The target is ribosome maturation factor RimM from Candidatus Manganitrophaceae bacterium.

Target sequence: MNEDLITIGKVLKPLGLQGEVKVALLTDFPERFDDLETVTVRRNEGDFFQLDIARVRHGAPFVYLSFVGLTDLAKVRPLQGALLQVPASERVVLREGRYFHSDLLGMDVYTTSGLVLGEISDIIETGSHDVLVVSNGTKEFMIPAHPKFVVSLDLLKKRIVIDPVEGLLDL

Starting binder sequence: EKLEELIKELREIIENFKEDNIERFLKLAAKARKYAKNKKELKELAKIVSKFVEILFENGNYKGFKRAVQILKYLKKLEKKQ

Here is the predicted structure of the unmutated complex.
């Protein structure tokens, strides 16, 4: 029950005659479209409604959507220029602290000073915060997935930047 | 039984946490790992070690934290094999 909506895309134009639309991505996480069953379509402040998503096709930097019941050009033409919105809670659908474990494995890890630590090889669940296991082939680092240490997380670039405190890195 | 005795001692260290007991905890946990033979015992030990990981994190003892997490990682790996 979220009262706030966030915009994740904008309908640019119909594509073809079968009801597919080309959508500009306004989210850093385009894969989230794969899990959406419905989306709010907003044509202006007072003109919005929900549509059920039938198919998602990826083609960076765009995504191509079709909607249940809107199977021809005439039915999707009025959607041109509309914003695609979801509840704020769905923008950050990460199970254990705002990220999927499977999306984090293999990401490159840097410090704020530019030091390369390695890549995420494992994630260890604990009672409060998960622990990122970072390996460079010879050393392992154990970094709590906590805002105190994790400065930025970029799933598209496969990069995490951490701010190490004294003693966290065994240097 | 050896495992029950080790678990009891590990719980006592957690309840009366002192930095001087970190090394003892880690050695006992590594020993207890060798005696845990099934999924239930591994889960119980992992839960205890997870609690100690949290204590070390909250106290800013990152060297102990790393060692405790390494033990936890191994316990969870063994648990999956069950």

All structures and effects reported here are computed predictions, not measurements.

In the Y62F/K66N/K73M candidate, the predicted interaction with the target is weakened, and the starting design remains the incumbent. In that design, binder Tyr62 lies against target Phe149, Val165, Gly167 and Leu168, while binder Lys66 and Lys73 form salt bridges with target Asp170 and Glu140. The candidate cannot be placed reliably. Removing both positive charges may be responsible, although the mutations are not separated.

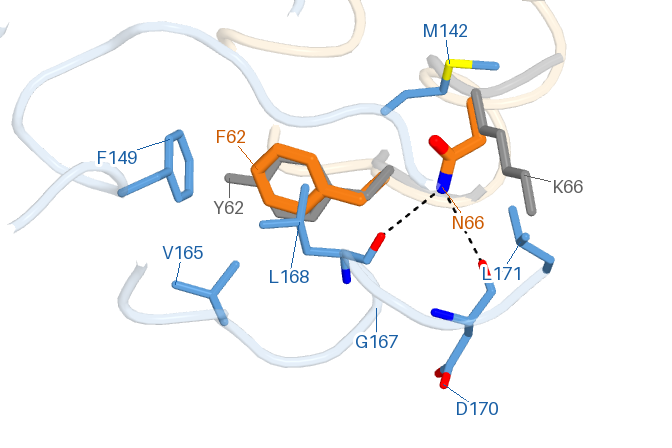
Y62F and K66N near target Met142, Phe149, Leu168 and Asp170, with old side chains gray, new ones orange and target residues blue. Only one of the repeated predictions is pictured each time, with dashes for its possible hydrogen bonds; some don't hold up in repeat predictions, and the text doesn't count them.

The S50G/E54M/K76R candidate is thought to be better able to bind the target, and becomes the incumbent. In binder helix 3, Met54 trades the hydrogen bonds of Glu54 to the target backbone at Gly127 and Ser128 for contact with target Thr126 and His129. In helix 4, Arg76 hydrogen-bonds to the backbone of target Glu125, whereas Lys76 rested on Ile124. Either change could help; binder position 50 stays marginal.

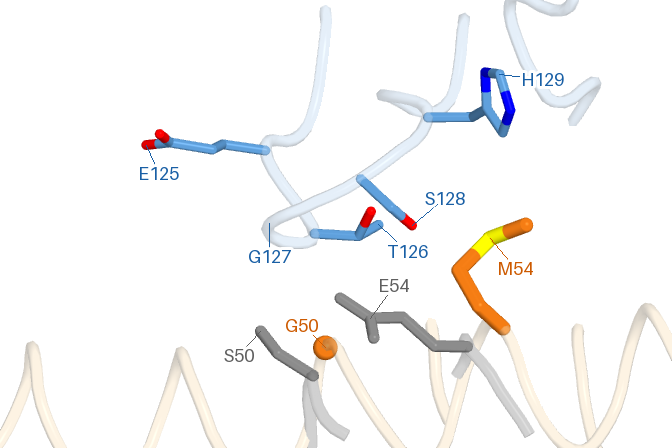
E54M and S50G beside the target stretch from Glu125 to His129.

For V53G/L72Y, the prediction is that binding is sharply down, with no dependable binding mode. In the incumbent, binder Leu72 sits against target Ile124 and Thr126, and binder Val53 only grazes Thr126 and Val131. Tyrosine may be too bulky for its site, or glycine may destabilize helix 3.

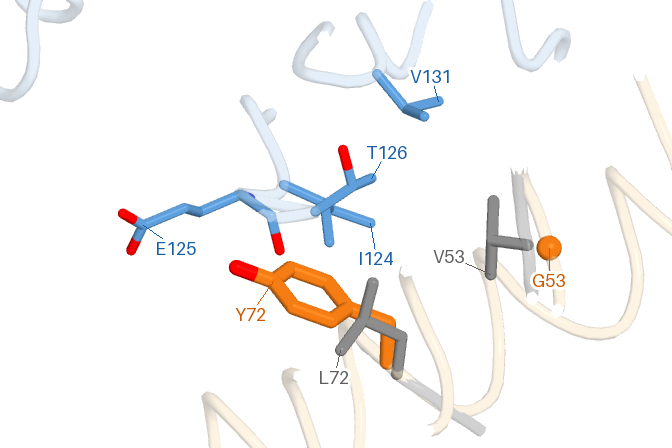
L72Y and V53G, overlaid on the earlier design's pose, near target Ile124, Thr126 and Val131.

For the K47G/K73R candidate, the computed strength of binding grows, and both mutations are kept. Binder Lys73, in helix 4, touches target Ile124 and pairs with Glu140; Arg73 does the same and adds a salt bridge to Asp122. Its broad guanidinium group suits these neighboring carboxylates and is the likelier contributor, since binder position 47 only brushes target Thr126 before and after.

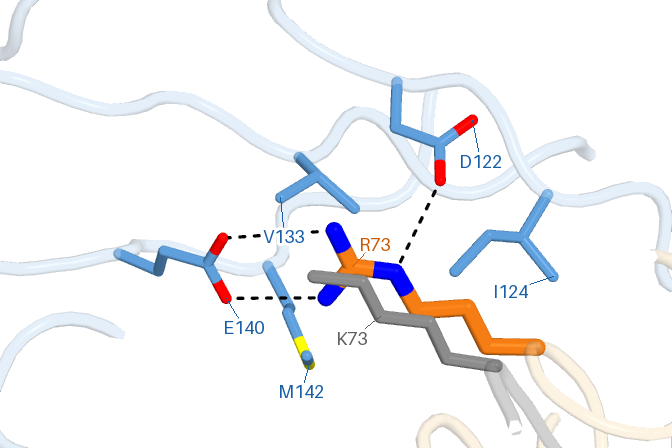
K73R among target Asp122, Ile124 and Glu140.

K51I/M54A leaves the modelled hold on the target much looser than the incumbent's. Binder Met54 rests on target Thr126, whereas Ala54 makes only glancing contact with Ser128. Binder position 51 stays peripheral, so the shorter reach at 54 is the more plausible cause.

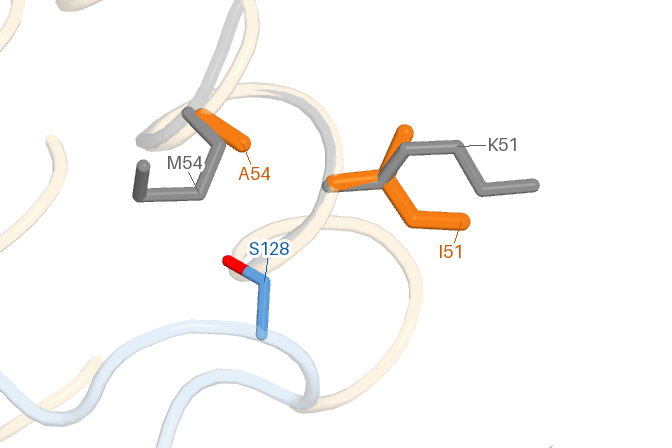
M54A and K51I near target Ser128, with the old binder overlaid on the new pose.

Incorporating K66R/V69A is expected to boost affinity, and this candidate becomes the incumbent. Like the lysine before it, binder Arg66 in helix 4 contacts target Met142 and Leu171, but its hydrogen bonding moves from the backbone of Leu171 to that of Leu168 and Asp170. Binder Ala69 keeps target Met142 and gives up Val131, while binder Arg73 gains Val133. Arginine's multiple donors may anchor the target loop better, and alanine may allow a closer approach.

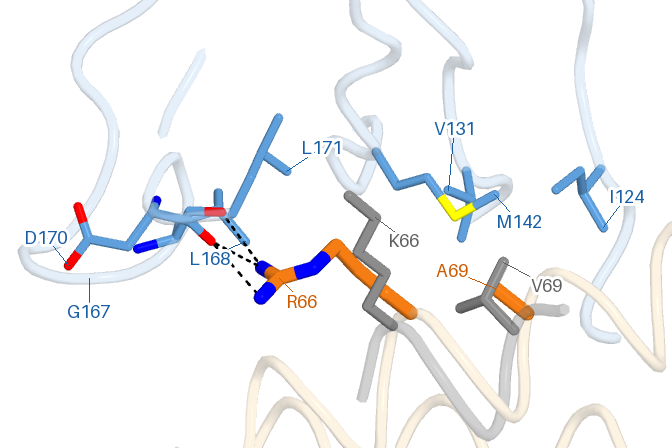
K66R and V69A with target Val131, Met142, Leu168, Asp170 and Leu171.

In the V53P/R73S candidate, the predicted interaction is greatly weakened. Binder Ser73 still touches target Ile124 but loses the arginine's salt bridges to Asp122 and Glu140 and its contact with Val133. Binder Pro53 has no consistent partner, and proline, lacking a backbone hydrogen-bond donor, may also distort helix 3.

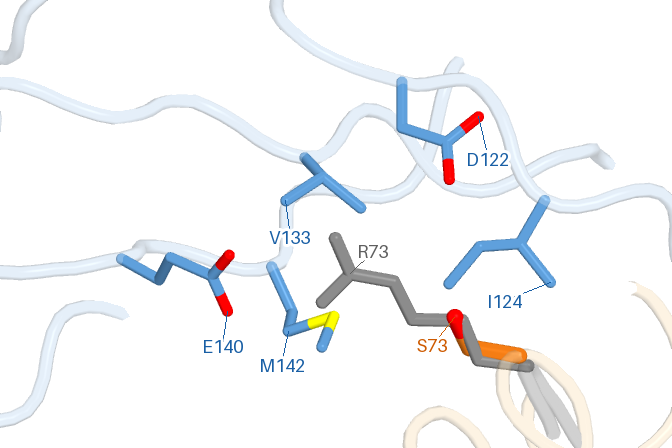
R73S facing target Asp122, Ile124, Val133 and Glu140.

The F57D/R73I candidate is thought to be far less able to bind, and its position on the target is unresolved. The incumbent's Phe57, in helix 3, lies against target Pro144, Phe149 and Leu168, a nonpolar patch that would poorly accommodate aspartate. Isoleucine at binder position 73 cannot pair with the target's acidic residues. Either mutation could account for the loss.

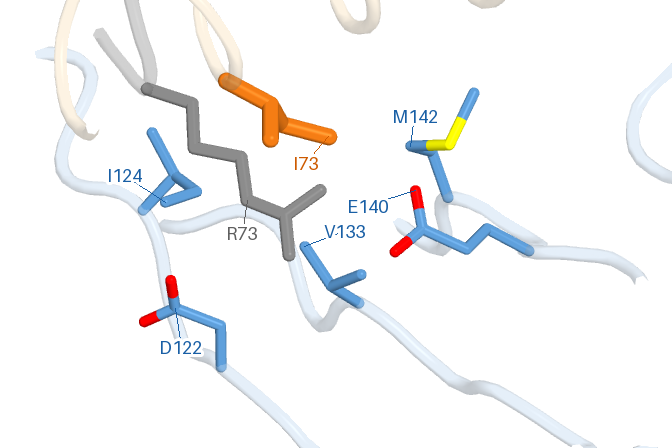
R73I near target Asp122, Ile124 and Glu140.

With Y62K/R76L, predicted binding is steeply down. Binder Lys62 abandons the tyrosine's contacts with target Val165, Gly167 and Leu168 for a salt bridge to Asp170 and contact with Leu171. Binder Leu76 touches target Ile124 and Glu125 but cannot make the arginine's hydrogen bond, and binder Arg66 loses its backbone bonds too. The new charge pair evidently does not compensate.

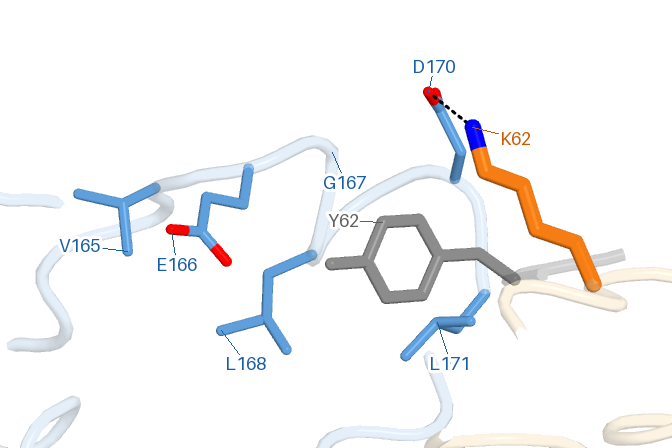
Y62K beside target Val165, Gly167, Leu168 and Asp170.

For the Y62H/F65Y candidate, the computed strength of binding shrinks markedly. The smaller, more polar His62 of the binder leaves the tyrosine's site and merely skims target Glu166. Binder Phe65, in helix 4, covers target Val131, Met142, Pro144 and Leu168; Tyr65 hydrogen-bonds to the Met142 backbone but loses nonpolar contact with Val131 and Met142. Both sites appear to prefer hydrophobic coverage, though neither mutation is tested alone.

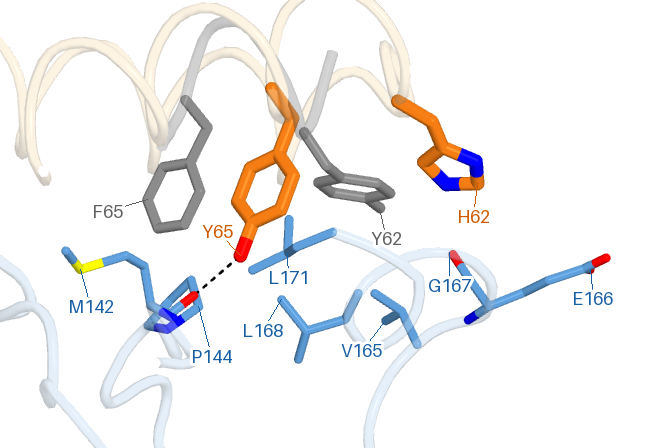
F65Y and Y62H with target Met142, Pro144, Glu166 and Leu168.

R66E/R76L leaves the predicted grip on the target far looser than the incumbent's. Binder Glu66 retains contact with target Met142 but loses Leu171 and the hydrogen bonds to the Leu168 and Asp170 backbone. A carboxylate cannot donate to backbone carbonyls and may be repelled by target Asp170. Binder Leu76 again forfeits the bond to target Glu125.

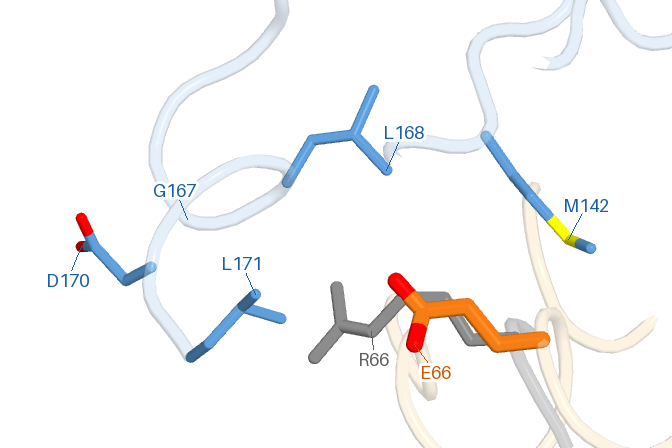
R66E near target Met142, Leu168, Asp170 and Leu171.

Incorporating L72I/R76A is expected to reduce affinity substantially. Binder Ile72 keeps target Ile124 but loses the leucine's contact with Thr126, perhaps because it branches closer to the backbone. Binder Ala76 scarcely reaches target Ile124 and makes no bond to Glu125. Both mutations thus thin the contacts along this target strand.

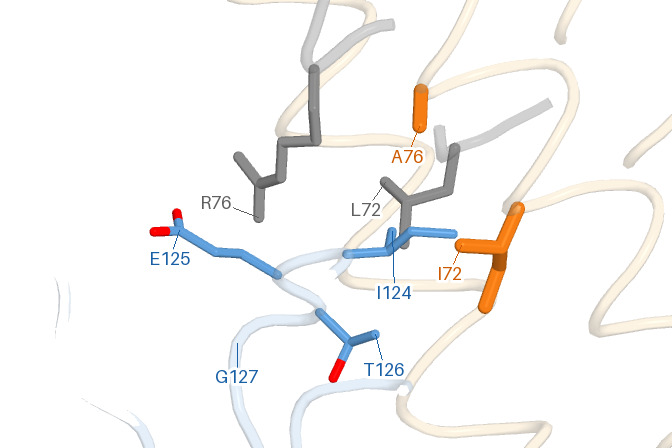
L72I and R76A along target Ile124, Glu125 and Thr126.

In the F65E/R73Q candidate, the modelled interaction is severely weakened, and no trustworthy complex emerges. Binder Glu65 would bring a charge to the hydrophobic surface around target Val131, Met142 and Pro144. Binder Gln73 can form hydrogen bonds but lacks the charge that complements target Asp122 and Glu140.

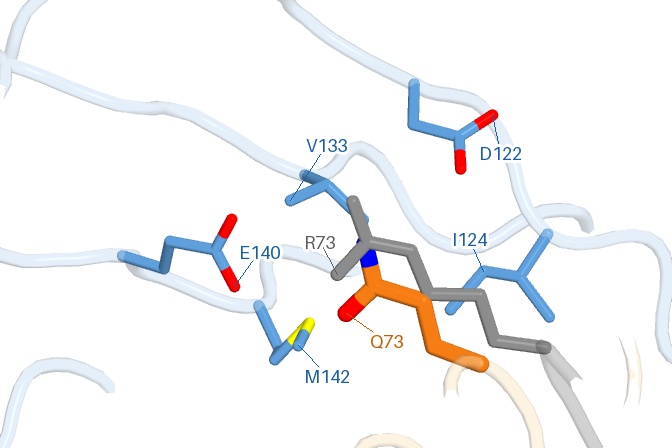
R73Q opposite target Asp122, Ile124 and Glu140.

The K51Y/R73Y candidate is thought to be much less able to bind. Binder Tyr73 spreads over target Asp122, Ile124, Val133, Glu140 and Met142 without forming salt bridges, and binder Tyr51 remains at the fringe, near target Gly127. The binder also shifts, with Met54 leaving target Thr126. Broad contact at position 73 seems a poor substitute for charge pairing.

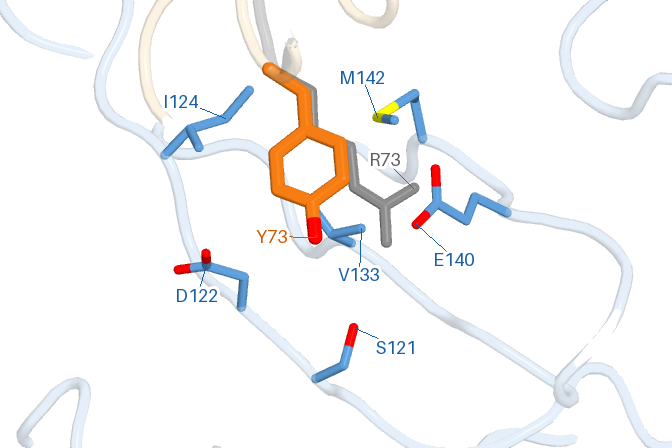
R73Y near target Asp122, Val133 and Glu140, with the old binder overlaid on the new pose.

For F57A/Y62F, the prediction is that binding is up, and both mutations are kept. Binder Ala57 retains only target Pro144, while binder Phe62 holds the tyrosine's contacts and adds target Phe149, which Phe57 previously touched. Binder Met54 gains target Pro144, and binder Glu58 forms a backbone hydrogen bond with target Lys148. Removing one ring may let the other settle in. Y62F also appeared in the weaker candidate that lost both lysines, so its own effect remains uncertain.

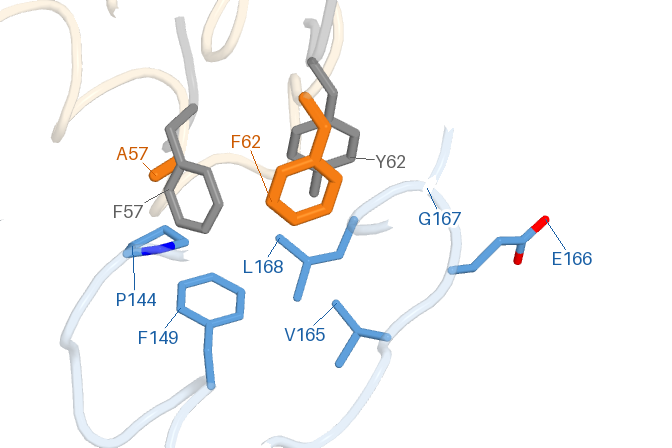
Y62F and F57A against target Pro144, Phe149, Val165 and Leu168.

This candidate is the best overall. It carries K47G, S50G, E54M, F57A, Y62F, K66R, V69A, K73R and K76R, has a confidently modelled interface, and is predicted to bind far better than the starting design.

Final binder sequence: EKLEELIKELREIIENFKEDNIERFLKLAAKARKYAKNKKELKELAGIVGKFVMILAENGNFKGFRRAAQILRYLRKLEKKQ

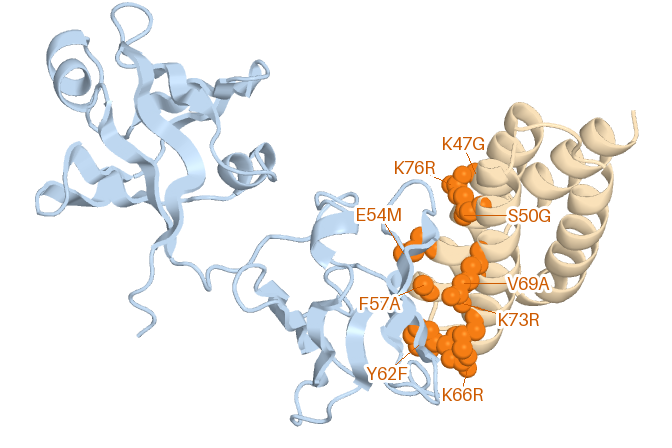
The final complex, with the target pale blue, the binder pale orange and side chains that differ from the start as orange spheres.

The predictions favor a hydrophobic center flanked by arginines, carried mainly by binder helix 4, although every inference rests on combined mutations. Binder Phe62 covers target Phe149, Val165 and Leu168; Phe65 covers Val131, Met142 and Pro144; and Leu72 meets Ile124 and Thr126. From helix 3, binder Met54 reaches target Thr126, His129, Pro144 and His146. Alanine suffices at binder positions 57 and 69. Around this center, binder Arg73 pairs with target Asp122 and Glu140, while binder Arg66 and Arg76 hydrogen-bond to the target backbone at Gly167 and Asp170, and at Glu125, respectively.

The predictions disfavor candidates that put uncharged residues at binder position 73, replace Arg66 or Arg76 with acidic or nonpolar residues, or introduce charge or added polarity at 57, 62 or 65. Shortening Met54, exchanging Leu72, and placing glycine or proline at 53 also accompany large predicted losses.